# Mutations in a minibinder against nucleoid-associated protein EH225_11160

The target was the bacterial nucleoid-associated protein EH225_11160.

Target sequence: MKGGMNQILKQAQKMQEELSKVQENLVNITVEGSSGGGMVTVTANCQNQVLEVKIEQEVIDPDDKEMLEDLVAAAVNQALENAQKRSQEEMSKVTGGMLGNLPGGFKLPGM

Starting binder sequence: SRRRRRNLQYFLRDAIRNGVIPAVDLEALSVEELRAMLRRNVGKMSRSTAPMARRVLERIEREEAAA

Structure prediction before any mutation:
């Protein structure tokens, strides 16, 4: 009994270490969102930091500020959604690979 | 009207890019046709863009009611 528990505990500790490494590296992974058929493009990293906003000149209209605000919001929302999706994909590579090595097909909550 | 056409086209281009509607010649449509097309399809747009598309439709409808 004790030997089987040590195997499971050691595997869980290894998974936690690998997840920490993935989390630290997320800042280096970038994603993109866009709106208006490409008129606004936003680059973010997978730690949800917006890195760059590119706005095409033709969408800048001083008499229609609200339209630009909507396009920027849409592009930011898409970039952050893509960052979350990519972060989940990177994390699942670790949990999916390591859970397959656990005795009895053990599952963790949140998977 | 030229501004309204442009604003509707921005979100319809997103809808075409994302496969919400088939590729159509947006320059061939009237402002009224563009607005109706966006109105019919806004519910199928992503959570990232649908709220903003709804705000554009509301502004256009408000402007038309005031005219």
């Amino acid at each position: 009994m004790k030997g089987g528990m040590n195997q499971i505990l050691k595997q869980a500790q290894k998974m936690q270490e690998e997840l920490s490494k993935v989390q630290e590296n997320l800042v280096n992974i970038t994603v993109e969102g866009s709106s208006g058929g490409g008129m606004v493009t936003v680059t973010a990293n997978c730690q949800n930091q917006v890195l760059e906003v590119k706005i095409e000149q033709e969408v800048i209209d001083p008499d229609d500020k609200e339209m630009l605000e909507d396009l920027v919001a849409a592009a930011v929302n898409q970039a952050l959604e893509n960052a979350q999706k990519r972060s989940q994909e990177e994390m699942s590579k670790v949990t999916g690979g390591m859970l397959g090595n656990l005795p009895g097909g053990f599952k963790l909550p949140g998977m | 009207s030229r501004r309204r056409r442009r604003n509707l086209q921005y979100f319809l281009r997103d809808a075409i890019r994302n496969g919400v509607i088939p590729a159509v010649d947006l320059e061939a449509l009237s402002v009224e046709e563009l607005r109706a097309m966006l109105r019919r399809n806004v519910g199928k747009m992503s959570r990232s863009t649908a709220p903003m598309a709804r705000r554009v439709l509301e502004r256009i409808e408000r402007e038309e009611a005031a005219a």

All structures and binding effects described here were computed, and none was measured.

## Round 1

The binder received Arg6Tyr, Asn7Arg, Phe11His and Arg13Tyr. On the target, Arg6 had formed salt bridges with Asp61 and Asp64, Asn7 had contacted Asp64 and Met67, Phe11 had rested against Met67 and Leu71, and Arg13 had grazed Gly36 and Gly37. The set greatly impaired predicted binding. No reliable complex emerged, perhaps because charge pairing and hydrophobic packing were disturbed together.

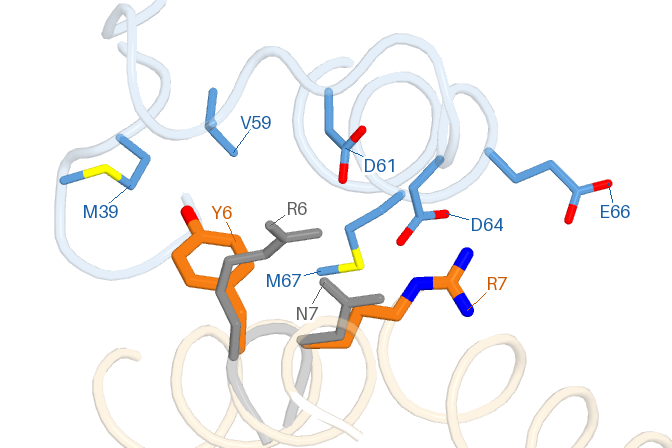
Asn7Arg and Arg6Tyr overlaid on the earlier pose near target Asp61, Asp64 and Met67, with old side chains gray, new ones orange and target residues blue. The close-ups each come from a single predicted structure, whose polar contacts are dashed; some don't hold up in repeat predictions, and the text doesn't count them.

## Round 2

Asp14Tyr replaced a binder residue that lay against target Ser35 and Gly36 and hydrogen-bonded to the backbone of Gly36 and Gly37. Swapped into the baseline, it sharply weakened predicted binding. The binder could not be placed with confidence, suggesting that this glycine loop suited a compact carboxylate better than a bulky ring.

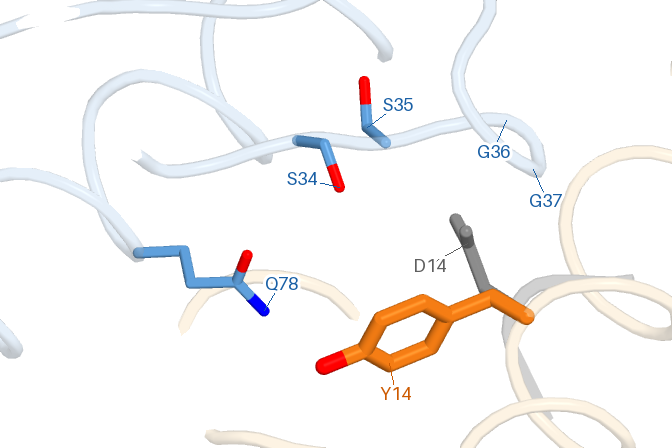
Asp14Tyr overlaid on the earlier pose near target Ser35, Gly36 and Gly37.

## Round 3

Asn7His altered the binder side chain that hydrogen-bonded to target Asp64 and touched Met67. The computed verdict was impairment. His7 still met Met67 but bonded to target Asp70 instead, while binder Phe11 and Val56 lost contact with Met67. The ring may have disturbed the packing around that methionine.

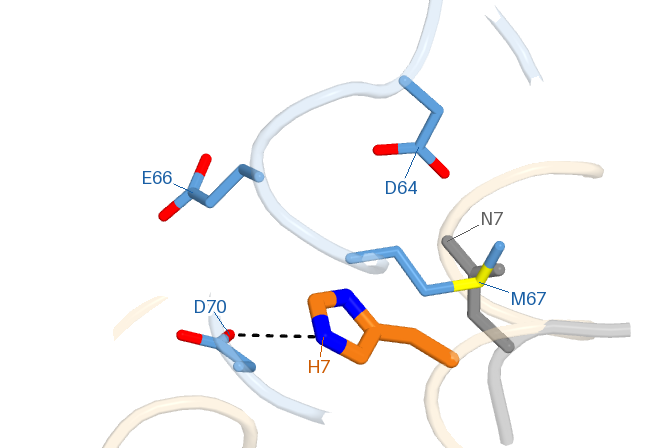
Asn7His with target Asp64, Met67 and Asp70.

## Round 4

Tyr10Ile was paired with Arg47Phe. Binder Tyr10 had spanned target Gly36, Met39, Val59, Met67 and Leu71, whereas Arg47 only brushed Glu81. The result was a weaker predicted binder. Ile10 reached just Gly36 and Met39, Phe47 made no lasting contact, and binder Phe11 lost target Leu71. Isoleucine was probably too short for this hydrophobic patch, although its effect was not isolated.

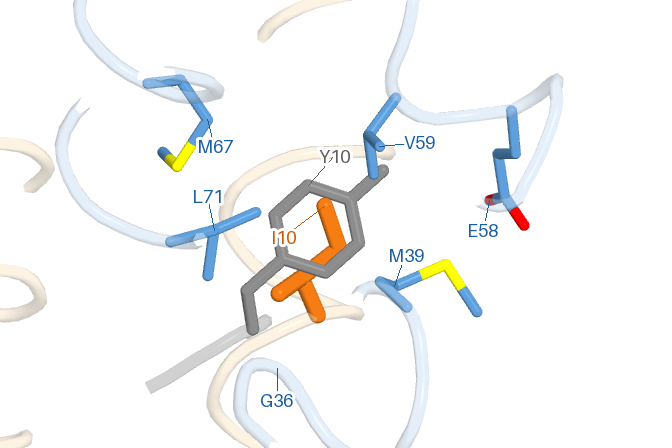
Tyr10Ile with target Gly36, Met39, Val59, Met67 and Leu71.

## Round 5

Asn7Leu, Tyr10Trp, Asp14Ser and Arg17Leu all fell in the binder's first helix. The original residues had hydrogen-bonded to target Asp64 (Asn7), covered the hydrophobic patch (Tyr10), held the glycine loop (Asp14) and contacted Ser34 and Gly37 (Arg17). In the prediction, the combination seemed to hurt binding severely. No dependable pose was found, plausibly because several polar anchors were replaced at once.

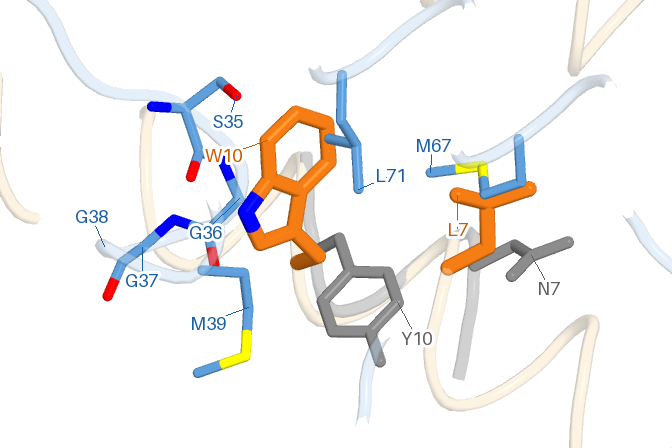
Tyr10Trp and Asn7Leu overlaid on the earlier pose near target Gly36, Met39, Met67 and Leu71.

## Round 6

The binder received Arg17Ala and Arg59Gln. Arg17 had met target Ser34 and Gly37, and Arg59 had formed salt bridges with Glu66 and Asp70. The pair substantially impaired modelled binding. Neither replacement kept a steady hold on the target. Losing long, positive side chains likely mattered on this acidic surface, but their shares could not be separated.

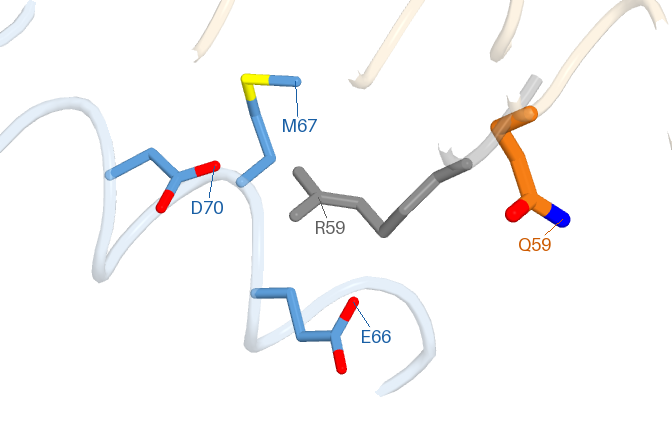
Arg59Gln with target Glu66, Met67 and Asp70.

## Round 7

Met52Pro changed a residue in the binder's third helix that rested on target Asp70, Ala73 and Ala74. Placed in the baseline, it reduced predicted binding. Pro52 retained Asp70 and Ala74 but missed Ala73. Proline also lacks a backbone amide hydrogen and may have strained the helix.

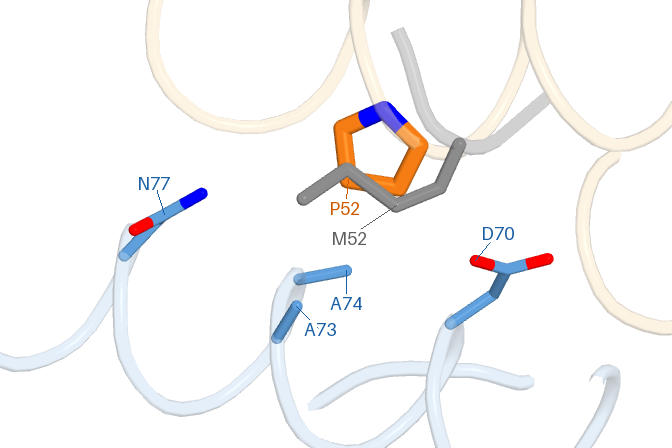
Met52Pro with target Asp70, Ala73 and Ala74.

## Round 8

Tyr10Ile, Arg13Glu, Val31Glu and Val56Phe were combined. In the binder, Tyr10 had covered the target's hydrophobic patch, Arg13 had skimmed its glycine loop, Val31 had no stable contact, and Val56 had touched target Met67. The predicted verdict was severe impairment. The complex was too uncertain to interpret, though added negative charge and altered packing around Met67 were both plausible causes.

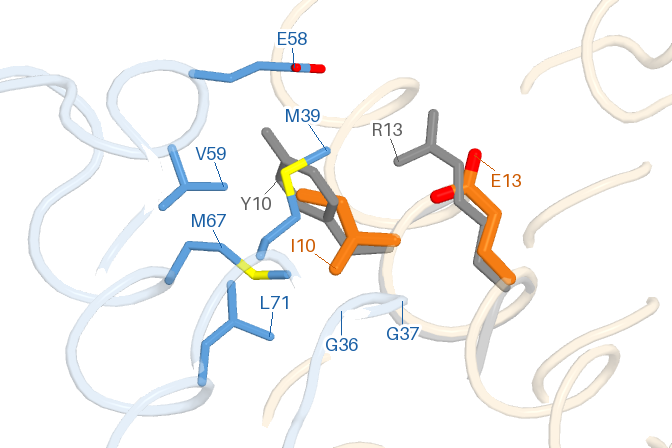
Tyr10Ile and Arg13Glu with target Gly36, Gly37, Met39, Met67 and Leu71.

## Round 9

Arg3Lys accompanied Ser48Val. Binder Arg3 had touched target Asp64 and the backbone of Asp63, while Ser48 lay against Asn77 and Gln78 and hydrogen-bonded to Glu81. The binder ended up weaker in the prediction. Lys3 preserved the arginine's contacts, but Val48 kept only Asn77, and binder Arg59 lost its salt bridge to target Asp70. A branched side chain may have fitted poorly at position 48, though valine was not tested alone.

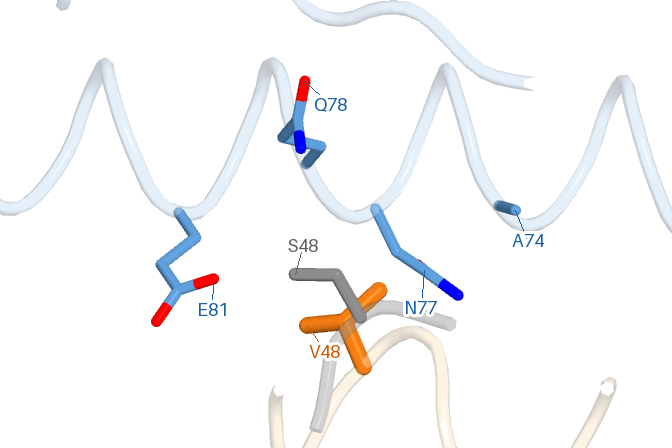
Ser48Val with target Asn77, Gln78 and Glu81.

## Round 10

The binder received Arg6Ile, Arg13Asn, Ser48Ala and Arg55Asp. On the target, Arg6 had paired with Asp61 and Asp64, Arg13 had grazed the glycine loop, Ser48 had bonded to Glu81, and Arg55 had paired with Asp70. The set appeared to damage predicted binding heavily. No trustworthy pose resulted. Stripping away arginines and placing an aspartate opposite target Asp70 probably spoiled the charge match.

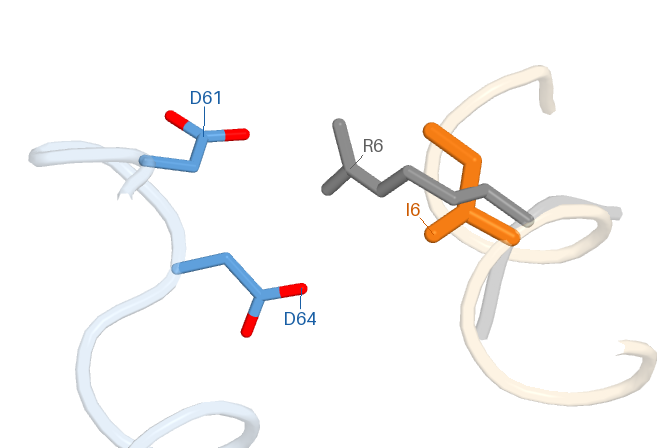
Arg6Ile overlaid on the earlier pose near target Asp61 and Asp64.

## Round 11

Ser48Ala was made alone, at the binder loop residue that touched target Asn77 and Gln78 and hydrogen-bonded to Glu81. It improved predicted binding, and the variant became the baseline. Ala48 gave up the Glu81 bond but stayed against Asn77 and Gln78, and its backbone hydrogen-bonded to Asn77. A small methyl group may have let the loop settle more favorably against the target helix.

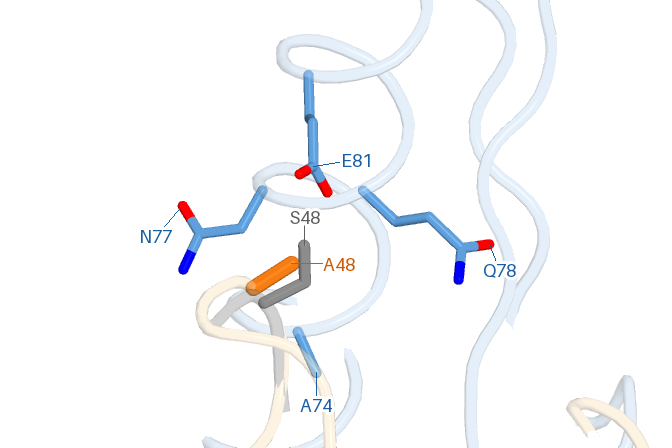
Ser48Ala with target Asn77, Gln78 and Glu81.

## Round 12

Met52Asn put a short amide where the binder's methionine had covered target Asp70, Ala73 and Ala74. Introduced into the new baseline, it lowered predicted binding. Asn52 hydrogen-bonded to Asp70 and Ala74, but the Ala73 contact disappeared, as did the bond from binder Ala48 to target Asn77. In this setting, the new polar contacts apparently did not repay the lost packing.

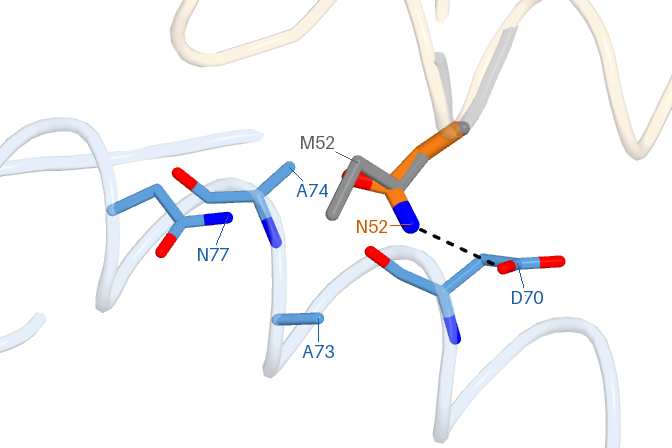
Met52Asn with target Asp70, Ala73, Ala74 and Asn77.

## Round 13

Arg17Phe replaced the binder residue that hydrogen-bonded to target Ser34 and lay against Gly37. The modelled verdict was weaker binding. Phe17 found no persistent partner. Like alanine in round 6, it had no side-chain hydrogen-bond donor, which this polar edge of the site seemed to favor.

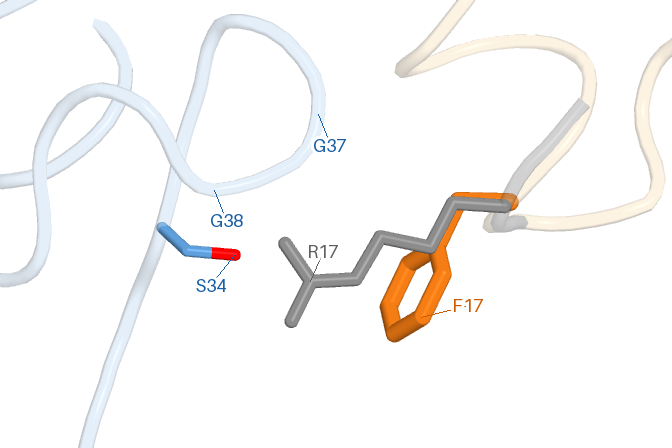
Arg17Phe with target Ser34, Gly37 and Gly38.

## Round 14

Met52Asn was combined with Val56Ala, one turn along the binder's helix. Met52 had covered target Asp70, Ala73 and Ala74, and Val56 had touched Met67. The pair gave a stronger predicted binder and was carried forward. Asn52 hydrogen-bonded to Asp70 and the Ala74 backbone, this time retaining Ala73, and Ala56 still met Met67. Binder Phe11, Arg13 and Ala48 gained contact with target Asp70, Gly37 and Glu81, respectively, although Ala48 lost its bond to Asn77.

Comparison with round 12 showed that Val56Ala made the difference when Asn52 was present. The smaller residue may have let the helix seat the short asparagine better. Its effect alongside Met52 was not tested.

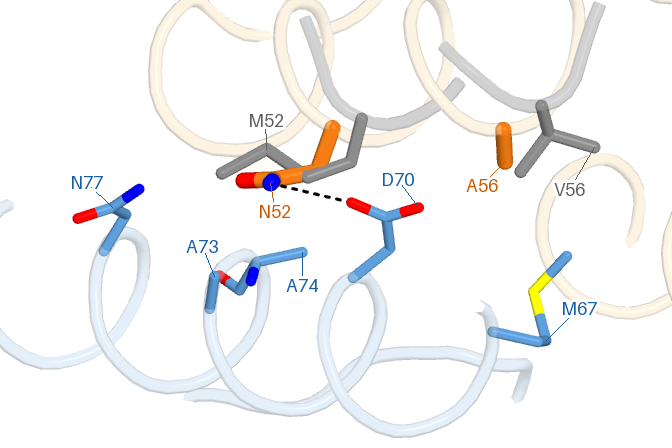
Met52Asn and Val56Ala with target Met67, Asp70, Ala73 and Ala74.

## Round 15

The binder received Met45Tyr and Thr49Ile. Met45 had no regular target partner, and Thr49 lightly touched target Ala74 and Gln78. The pair seemed to hurt predicted binding. Ile49 settled against Ala74, while Tyr45 remained unengaged. These contacts did not explain the decline.

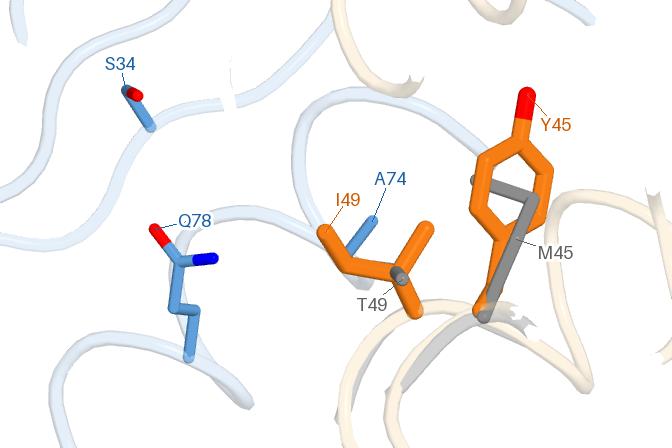
Thr49Ile and Met45Tyr with target Ser34, Ala74 and Gln78.

## Round 16

Arg2Ser, Ala48Ser, Asn52Gln and Ala56Phe were made together. Binder Arg2 had no steady contact, Ala48 had met target Asn77, Gln78 and Glu81, Asn52 had bonded to Asp70 and Ala74, and Ala56 had touched Met67. The set greatly impaired computed binding. Ser48 lost Glu81, and Gln52 lost the hydrogen bonds and Ala73. Phe56 kept Met67, but binder Phe11 left target Asp70 and Leu71. The larger side chains may collectively have pushed the helices apart.

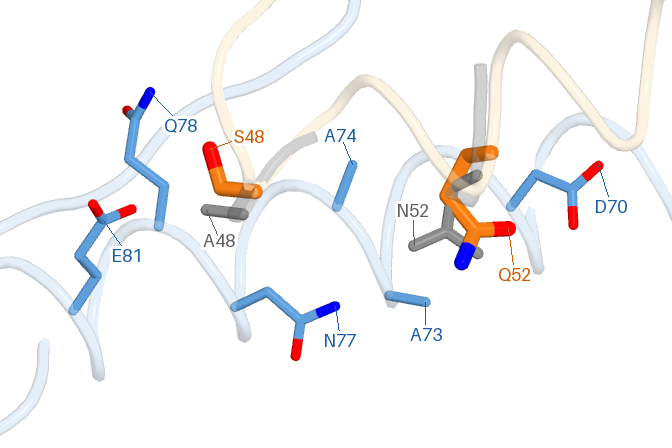
Asn52Gln and Ala48Ser with target Asp70, Ala73, Ala74, Asn77, Gln78 and Glu81.

## Round 17

Arg47Pro altered a binder loop residue that only brushed target Glu81. Swapped into the baseline, it left predicted binding essentially unchanged and was not retained. Pro47 made the same glancing contact, suggesting that the arginine had contributed little.

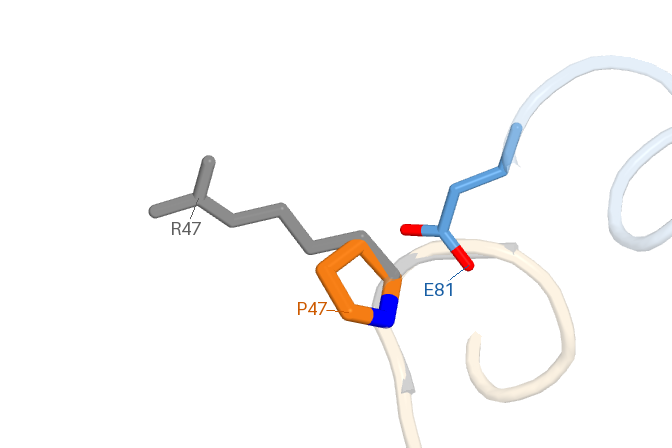
Arg47Pro with target Glu81.

## Round 18

Asn52Glu replaced the binder amide that hydrogen-bonded to target Asp70 and the Ala74 backbone. The predicted verdict was a large impairment. Glu52 still lay against Asp70, Ala73 and Ala74, but traded the earlier bonds for one to Asn77, and binder Phe11 lost target Asp70. Repulsion between the new carboxylate and Asp70 was the likely cause.

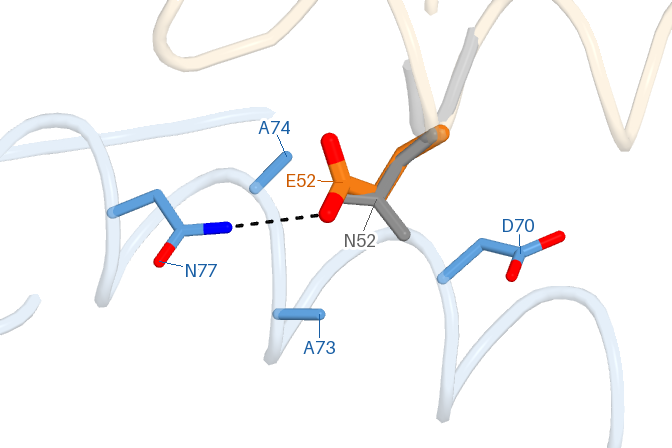
Asn52Glu with target Asp70, Ala73, Ala74 and Asn77.

## Round 19

The binder received Arg13Ala, Ser30Thr, Thr49Ile and Glu58Asp. Arg13 had rested on target Gly37, Thr49 had grazed Ala74 and Gln78, and binder Ser30 and Glu58 had no stable contacts. The binder ended up stronger in the prediction and became the baseline. Ile49 sat against Ala74, Ala13 only skimmed the glycine loop, and Thr30 and Asp58 stayed unengaged. Binder Arg3 gained a salt bridge to target Asp61, while Arg6 lost its bridge to Asp64 and Asn52 its bond to Ala74. Added hydrophobic contact may have helped, but Thr49Ile had also been part of the weaker variant in round 15, so no single mutation could be credited.

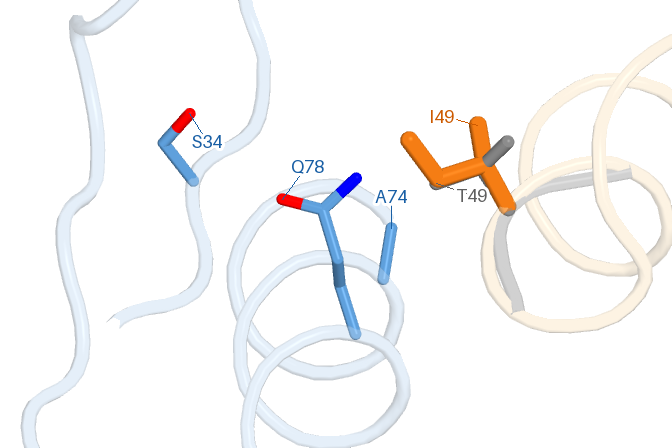
Thr49Ile with target Ser34, Ala74 and Gln78.

## The resulting design and the target's preferences

The best design came from round 19 and carried Arg13Ala, Ser30Thr, Ser48Ala, Thr49Ile, Met52Asn, Val56Ala and Glu58Asp. Its interface was modelled with confidence, and its predicted binding was far better than that of the starting design.

Final binder sequence: SRRRRRNLQYFLADAIRNGVIPAVDLEALTVEELRAMLRRNVGKMSRAIAPNARRALDRIEREEAAA

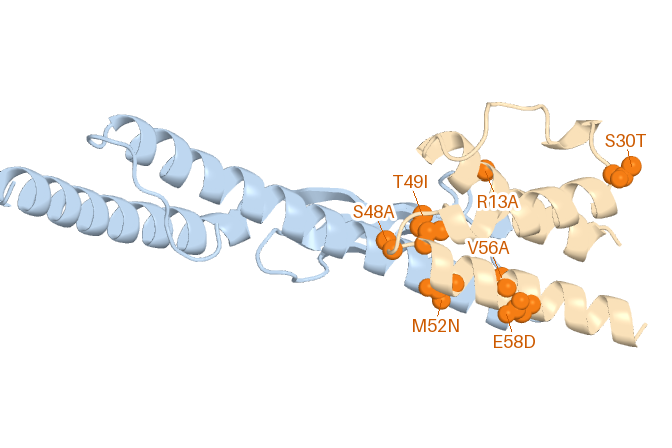
The whole final complex, with the target pale blue, the binder pale orange and side chains that differ from the start as orange spheres.

The predictions favored an aromatic center, with binder Tyr10 and Phe11 covering the target's hydrophobic patch around Met67 and Leu71. Beside it, they favored compact polar residues: binder Asn7 facing target Asp64, and Asp14 against the backbone of Gly36 and Gly37, with Arg17 also reaching that loop. Binder Arg3 and Arg6 paired with target Asp61, and Arg55 and Arg59 with Asp70, although these arginines were never mutated singly.

Along the target helix from Met67 to Glu81, the predictions favored small side chains: binder Ala48, and Asn52 when accompanied by Ala56. Ile49 on target Ala74 was compatible with the best design, while binder positions 13 and 47 tolerated loss of their arginines. The predictions disfavored negative charge opposite target Asp70, rings at binder positions 7, 14 and 17, proline at position 52, and combinations that shortened Tyr10 or removed the salt-bridging arginines.